# Designing a minibinder against a Lactobacillales methyltransferase

Our target is a SAM-dependent methyltransferase from Lactobacillales, related to tRNA (uracil-5-)-methyltransferase.

Here is the target sequence: MDISGDEDLIDAYCGVGTIGFAFAKKVKSVRGMDIIPEAIEDAKANAKRMGLSNTHYEAGKAEEIIPKWYQEGYRADALVVDPPRTGLDEKLLKTILDYKPAKMVYVSCNVSTLARDLVELSKAYKVEYIQSVDMFPHTARTEAVVKLSKK

And here is the starting binder: GLRIIIIVYYDKKEGEYKASIAEYDEDDTKNYKTYEVTYEEFEKIKKEKPEYATVYYMNPINQ

Structure prediction before any mutation:
């Protein structure tokens, strides 16, 4: 993973924050958002429990919060997404293509919707690699981590 | 022009390698279709349409 201690990271639709926490000690800061307020409260509690001081969470829609953060001067160097089996939300995808963070990490649970999302992401991004993740070897699900960089 | 994105992966459920394909119009990316093929079918597509295809192999993460 090409993330340094000088980078700011956005964890889009972060849920309770799990993905962002994996990066938090390696980056300058993590900001997460999710539409579900209860998930955001859990993310804040989890970050506190883990002793993280470089995290920030807001409840709301990515297409509203990401532009707001950019206007405030928080211009993420990396964006992490972990979409459901149906793939990236269309409004989040448009926001990504409009604001073009320098790097993306796409955590996929569905290779078919990943391929579809890459059709659009390829307009602005180059795929650096795709790696399988075998977190639960007894499951039949294919999970992948995709690293993308802006062209 | 026609572009093809191919992701080759190991299907743990079926116990075999497969490929997920997105065919699309580079000039109109909303004009796409997606489907899955066997590894044998993927190799035929790659051989027949190499200049239109971008192939990604899903690599295992070292443990």
């Amino acid at each position: 993973m090409d993330i340094s201690g000088d980078e700011d990271l956005i964890d889009a639709y972060c849920g309770v924050g799990t993905i962002g926490f994996a990066f938090a000690k390696k980056v300058k800061s993590v900001r997460g958002m999710d539409i579900i307020p209860e998930a955001i409260e859990d993310a804040k509690a989890n970050a506190k429990r883990m002793g993280l001081s470089n995290t920030h969470y807001e409840a709301g829609k990515a297409e509203e919060i990401i532009p707001k953060w950019y206007q405030e001067g928080y211009r993420a160097d990396a964006l992490v997404v972990d979409p459901p089996r149906t793939g990236l939300d269309e409004k989040l995808l448009k926001t990504i293509l409009d604001y073009k963070p320098a790097k993306m990490v796409y955590v996929s649970c569905n290779v078919s919707t990943l391929a579809r999302d890459l059709v659009e992401l390829s307009k602005a991004y180059k795929v650096e690699y795709i790696q399988s993740v075998d977190m639960f070897p007894h499951t039949a699900r294919t999970e992948a981590v995709v690293k993308l960089s802006k062209k | 022009g026609l572009r093809i994105i191919i992701i080759v992966y190991y299907d743990k459920k079926e116990g075999e390698y497969k490929a997920s394909i997105a065919e699309y119009d580079e000039d109109d990316t909303k004009n796409y279709k997606t489907y899955e093929v066997t590894y044998e079918e993927f190799e035929k597509i790659k051989k027949e349409k190499p200049e239109y295809a971008t192939v990604y192999y899903m690599n295992p993460i070292n443990q």

Every structure and binding outcome we discuss is computed rather than measured.

## The binder's second and fourth strands

With Tyr56Phe in place, the binder is predicted to underperform the starting design, which serves as our reference. Tyr56 sits on the binder's fourth strand, resting against Leu118, Val127 and Ile130 of the target. Phenylalanine is the same ring without the hydroxyl, and it keeps Val127 and Ile130 but lets go of Leu118. You might expect such greasy neighbours to welcome a greasier ring, yet the extra reach or polarity of tyrosine seems to be worth something. We keep the tyrosine.

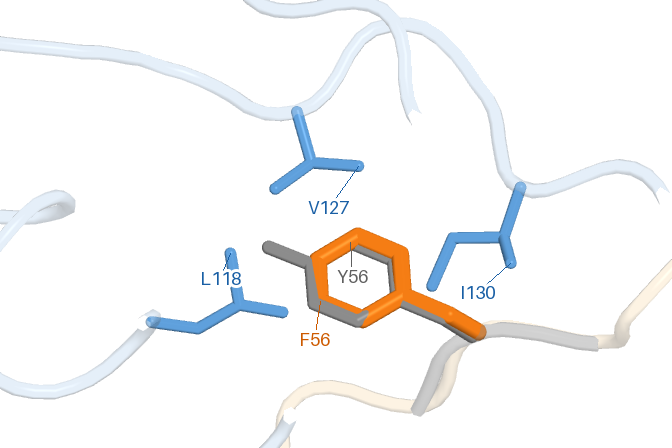
Tyr56Phe beside target Leu118, Val127 and Ile130, with the old side chain in gray, the new one in orange and the target's residues in blue. Throughout, dashed lines are the polar contacts of just the one model drawn; the text counts only contacts that most of the models share.

The short version for Ala22Thr/Tyr56Phe: much worse predicted binding. In the reference, Ala22 on the binder's second strand meets Ala115 on a target helix. The mutant cannot be placed reliably on the target, so we have no new contacts to read. Since Tyr56Phe alone costs less, threonine probably adds to the damage, perhaps because it branches so close to the backbone. The reference stays.

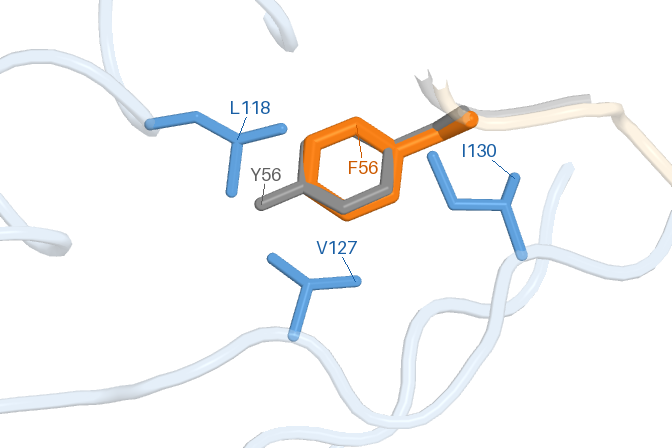
The Tyr56Phe substitution, with target Leu118, Val127 and Ile130.

Introduced into the reference, Ser20Leu/Pro60Leu produces a large loss in computed binding. Ser20, also on the second strand, touches target Val111 and hydrogen bonds to Ser112. Leucine gives up that bond and spreads across Val111, Ser112 and Ala115, while loop position 60 only grazes target Ser132 either way. Elsewhere, the binder's Thr34, Tyr56 and Met58 lose target Arg116, Leu118 and Val111, respectively. It looks as though a bulky residue at 20 wedges the surfaces apart, although we cannot separate that from removing the proline. Neither substitution goes forward.

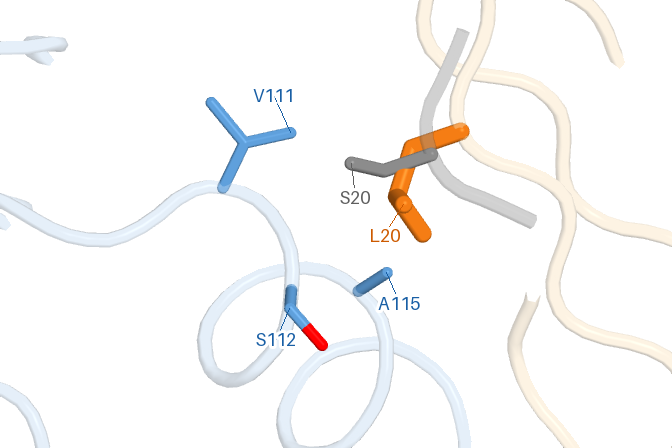
Ser20Leu, with target Val111, Ser112 and Ala115.

## The loop after the binder's first strand

Provided Lys12Arg/Ala22His is present, the binder's hold on the target is expected to stay about the same. In the reference, the binder's Lys12 forms a salt bridge with target Asp134 and leans on Ala140; arginine merely brushes Asp134. Histidine at 22 keeps target Ala115 and also reaches Arg116. Other contacts shuffle: binder Ile5 picks up Ala115, for instance, while binder Thr29 loses Lys123. Gains and losses may be cancelling, but notice that position 22 can accommodate something larger than alanine. With no advantage, the reference stands.

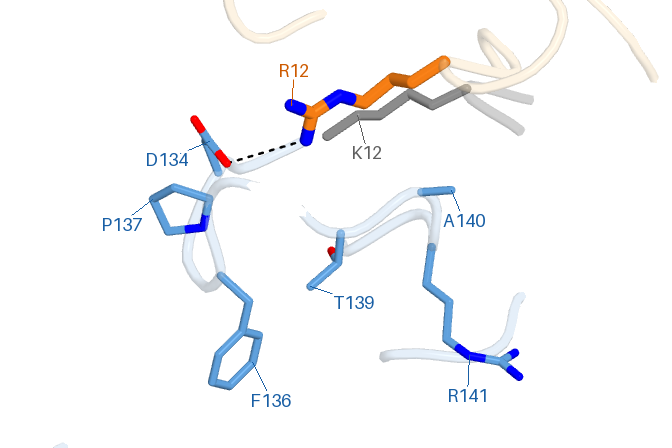
Lys12Arg, with the target loop that includes Asp134, Phe136 and Ala140.

With Lys12Met in place, the binder appears to match the reference in predicted binding. Methionine has no charge, so the salt bridge to target Asp134 disappears, leaving only glancing contact with Ala140 and Thr142. The binder's Met58 also slips off target Gln131. We can infer that this salt bridge contributes little, as often happens where water competes for both charges. Lysine stays.

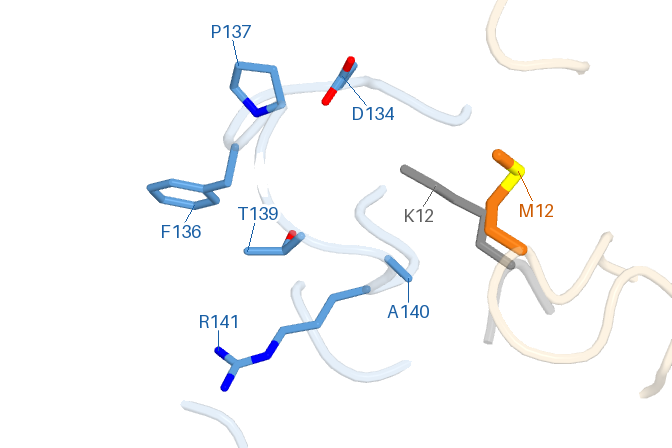
Lys12Met, with target Asp134, Ala140 and neighbouring loop residues.

## The tyrosines on the binder's first and fourth strands

The short version for Tyr56Asp: far weaker binding is predicted. Where tyrosine covers target Leu118, Val127 and Ile130, we now have a short, charged side chain, and no trustworthy arrangement of the complex emerges. The likely trouble is that aspartate would have to shed its water against a hydrophobic patch that it is too small to cover. We leave it behind.

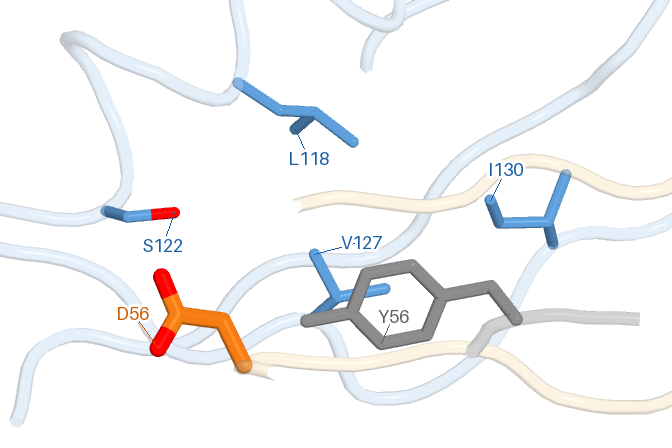
Tyr56Asp laid onto the earlier design's pose, with target Leu118, Ser122, Val127 and Ile130.

Introduced into the reference, Tyr9Leu produces a loss in modelled binding. This position is on the binder's first strand, and both side chains lie against target Val111, so the contacts do not explain the result. A broad, flat ring may cover the surface or support the binder's sheet better, but that is conjecture. We retain Tyr9.

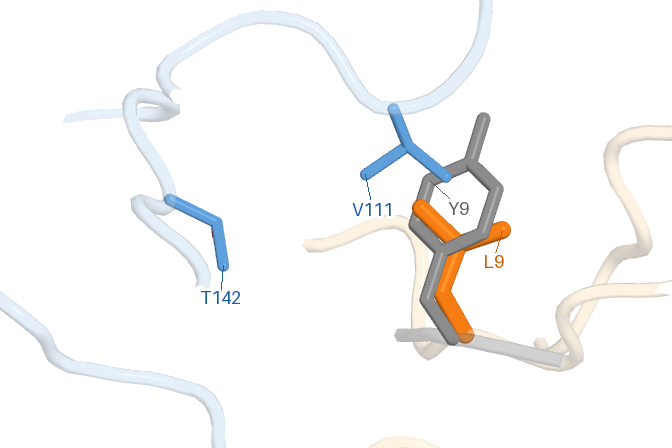
Tyr9Leu, with target Val111 and Thr142.

With Tyr56His/Tyr57Lys present, the binder's predicted grip holds roughly steady. Histidine stays against target Val127 and Ile130 and loses Leu118, while its neighbour at 57 only skims Ile130, before and after. Binder Met58 also loses target Val111 and Gln131. Now remember that phenylalanine gives up Leu118 too and does worse, so that contact cannot be the whole story. Perhaps position 56 prefers a ring with some polarity, or perhaps the lysine compensates. The reference is unchanged.

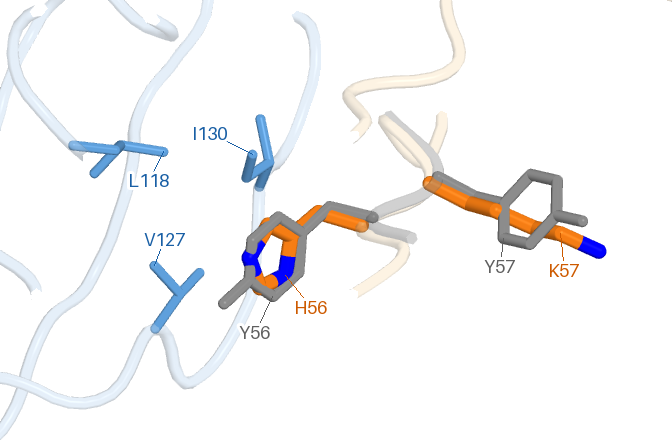
Tyr56His/Tyr57Lys, with target Leu118, Val127 and Ile130.

With Tyr56Arg in place, the binder is predicted to fall far short of the reference. Tyrosine's ring is gone from target Leu118, Val127 and Ile130, and the mutant's placement is too uncertain to say what replaces it. Arginine is long and positive, aspartate is short and negative, and both fare badly. The simplest reading is that this patch favors an uncharged aromatic ring, and we stay with tyrosine.

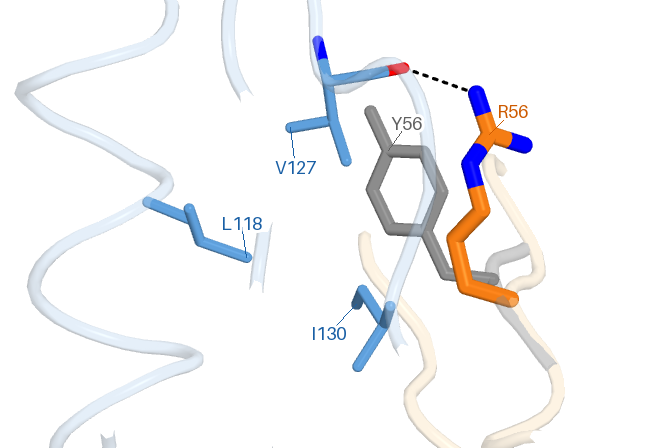
Tyr56Arg, with target Leu118, Val127 and Ile130.

## Along the target's helix

The short version for Lys13Glu/Ser20Ala: better predicted binding. In the binder's loop, Lys13 rests on target Ala140, and glutamate touches it more lightly. At position 20, alanine keeps target Val111 but cannot make serine's hydrogen bond to Ser112. No new contact accounts for the gain. One possibility is that a methyl group suits Val111 and avoids the cost of burying a hydroxyl, without the crowding we suspect for leucine. The charge reversal at 13 could matter as well. We carry both forward as the new reference.

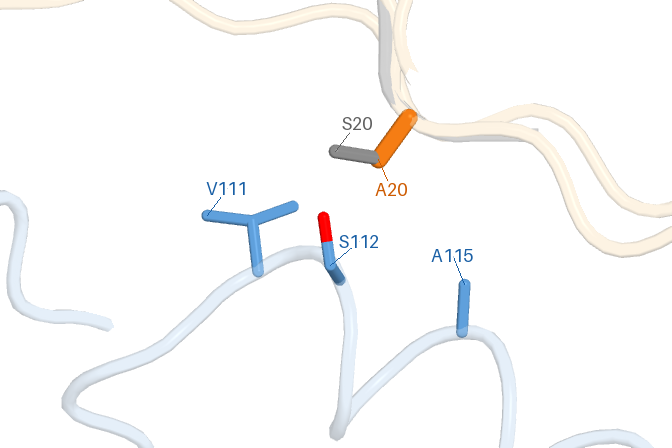
Ser20Ala, with target Val111, Ser112 and Ala115.

Introduced into that reference, Tyr32Ala produces a gain in computed binding. Tyr32, in a binder loop, lies against target Arg116. Alanine gives that up and only just reaches Val119, but nearby, the backbone of binder Lys30 gains a hydrogen bond to target Glu120. Removing the ring plausibly lets the loop settle against the helix, so a side chain that makes a contact may still be in the way. This mutant becomes the reference, with Glu13 and Ala20 retained.

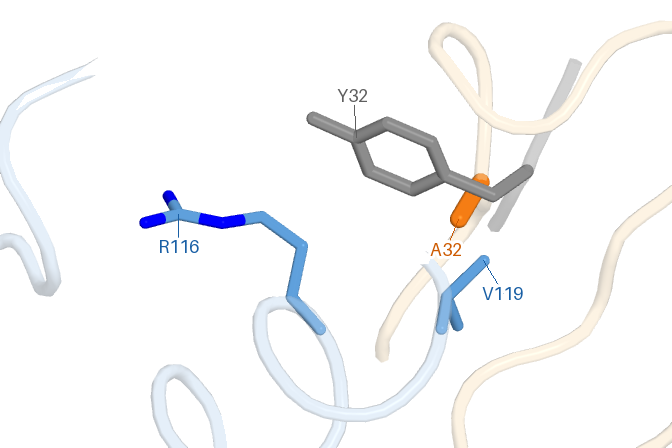
Tyr32Ala, with target Arg116 and Val119.

## The binder's sheet and its flanking loops

Provided Asn59Pro/Asn62Lys is present, the binder's hold is expected to loosen. Both positions lie in the loop after the fourth strand. In the reference, Asn59 pairs backbone to backbone with target Ile130 and Ser132, and also hydrogen bonds to Gln131. Proline retains a bond to Ser132, but the pairing is gone, and lysine at 62 loses a faint contact with Gln131. Binder Tyr10 gains a backbone hydrogen bond to target Thr142, while binder Met58 loses Val111. Proline has no amide hydrogen to donate, which makes it the natural suspect, though it is not tested alone. We keep both asparagines.

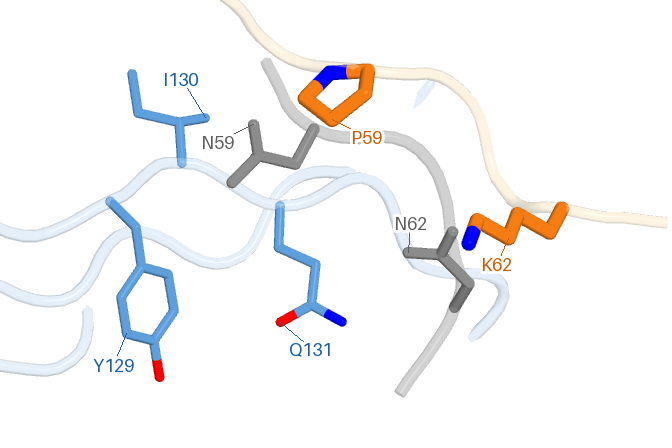
Asn59Pro/Asn62Lys, with target Tyr129, Ile130 and Gln131.

With Ala22Glu/Tyr57Leu in place, the binder is predicted to underperform the reference by a wide margin. Glutamate extends beyond target Ala115 to Arg116 and Val119, but forms no salt bridge with the arginine. Meanwhile, binder Thr34 loses Arg116, and binder Lys30 loses its bond to Glu120. Position 57 still just brushes target Ile130. I suspect the cost comes from pushing a carboxylate into a close-fitting spot, though the leucine may contribute. We take neither.

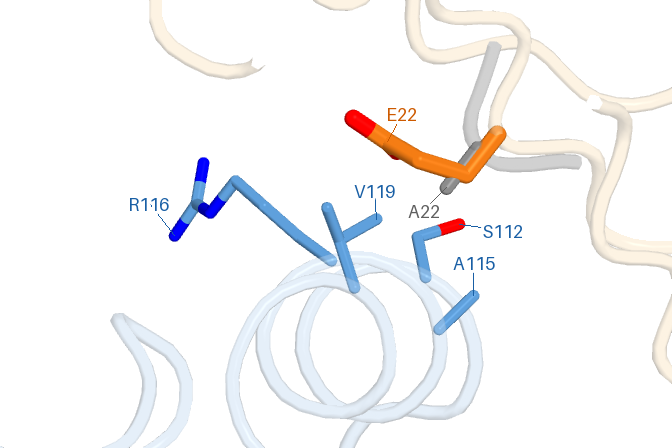
Ala22Glu, with target Ser112, Ala115, Arg116 and Val119.

The short version for Ile7Leu/Asp11Phe: a steep drop in predicted binding. Both are on the binder's first strand, where Ile7 nestles among target Val111, Leu114, Ala115 and Ile130, spanning helix and strand. Leucine keeps Leu114 and Ala115 but trades Val111 and Ile130 for Leu118, which binder Tyr56 then loses. Asp11 grazes target Thr142; phenylalanine grazes Ala140 as well, and binder Lys12 comes off that alanine. Moving a branch point may be enough to upset the core, but either substitution could be responsible. The reference stands.

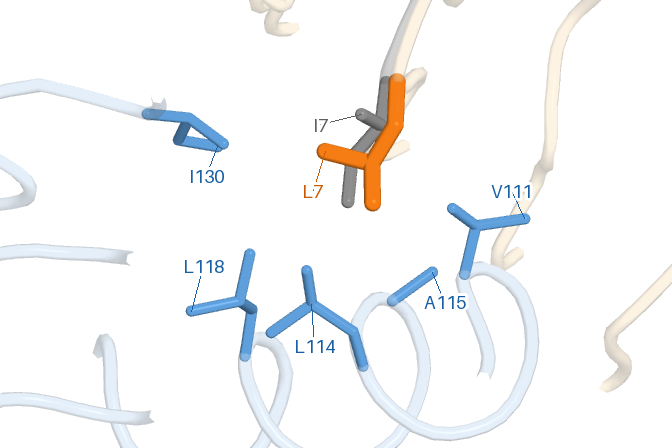
Ile7Leu, with target Val111, Leu114, Ala115, Leu118 and Ile130.

Introduced into the reference, Ala22Asp produces a large loss in modelled binding. We replace the methyl group facing target Ala115 with a carboxylate, and the complex no longer has a dependable geometry. This time position 22 changes alone, which strengthens our suspicion about glutamate. Since histidine is tolerated in an earlier mutant, charge and shape probably matter more here than size alone. Alanine stays.

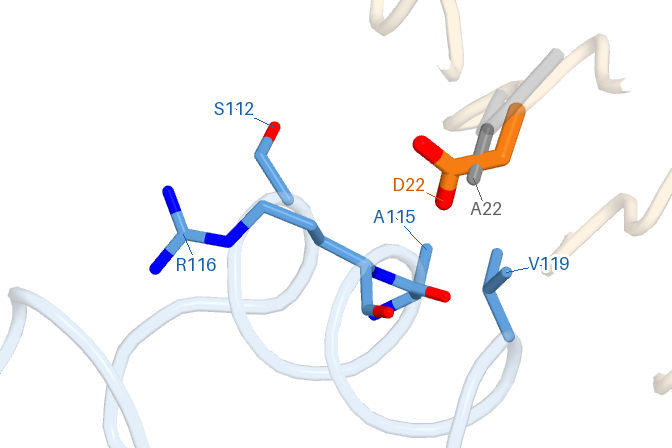
Ala22Asp, with target Ser112, Ala115, Arg116 and Val119.

Once Asp11Leu/Lys12Leu is present, the binder's predicted hold loosens. Position 11 remains in marginal contact with target Thr142, but leucine at 12 loses both the Asp134 salt bridge and Ala140. Binder Ile61 also comes away from target Ser132. Because Lys12Met gives up the same bridge at no apparent cost, the explanation probably lies elsewhere, perhaps in losing Asp11 or in placing adjacent greasy residues where the strand becomes a loop. We carry neither forward.

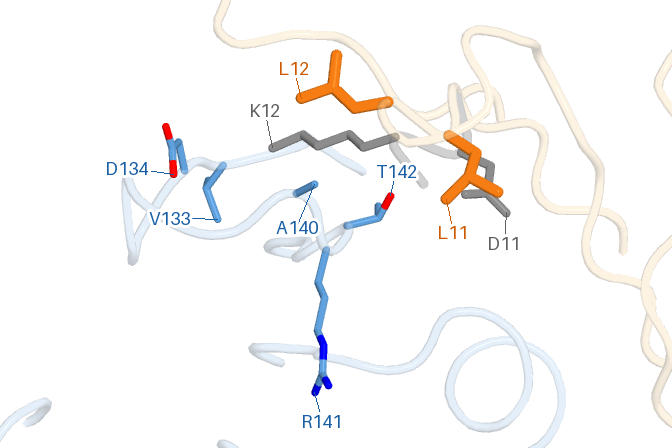
Asp11Leu/Lys12Leu, with target Val133, Asp134, Ala140, Arg141 and Thr142.

## The whole interface

Our best design carries Lys13Glu/Ser20Ala/Tyr32Ala. It is predicted to bind far better than the start, and its interface is modelled with confidence.

Here is its sequence: GLRIIIIVYYDKEEGEYKAAIAEYDEDDTKNAKTYEVTYEEFEKIKKEKPEYATVYYMNPINQ

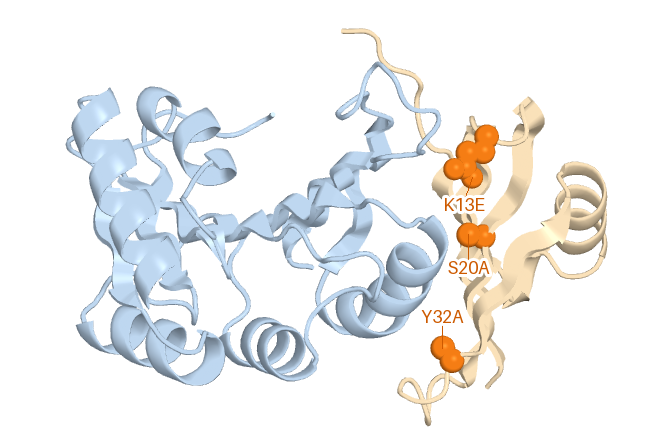
The whole final complex, with the target in pale blue, the binder in pale orange and the side chains of Lys13Glu/Ser20Ala/Tyr32Ala as orange spheres.

So what does this target want? The predictions favor a closely fitted hydrophobic face across its helix and neighbouring strands. The binder's Ile7 and Met58 both reach target Val111 and Ile130, while its Ile5 and Tyr24 cover target Val119; of these, only Ile7 is varied here, and never alone. Tyrosine is preferred over leucine at binder position 9, and position 56 does best with a somewhat polar aromatic ring.

Against the helix, the predictions favor alanine at binder positions 22 and 32, and at 20 in company with Glu13, with the binder's Thr29 and Lys30 hydrogen bonding to target Glu120. At the target's strand, they favor a residue at binder position 59 that can pair its backbone with Ile130 and Ser132. The salt bridge from binder Lys12 appears dispensable.

What they discourage most clearly in the binder is a charged side chain at 56 or an acid at 22. From paired substitutions, and so less certainly, they also warn against threonine at 22, leucine at 7 or 20, proline at 59, and large hydrophobic residues at 11.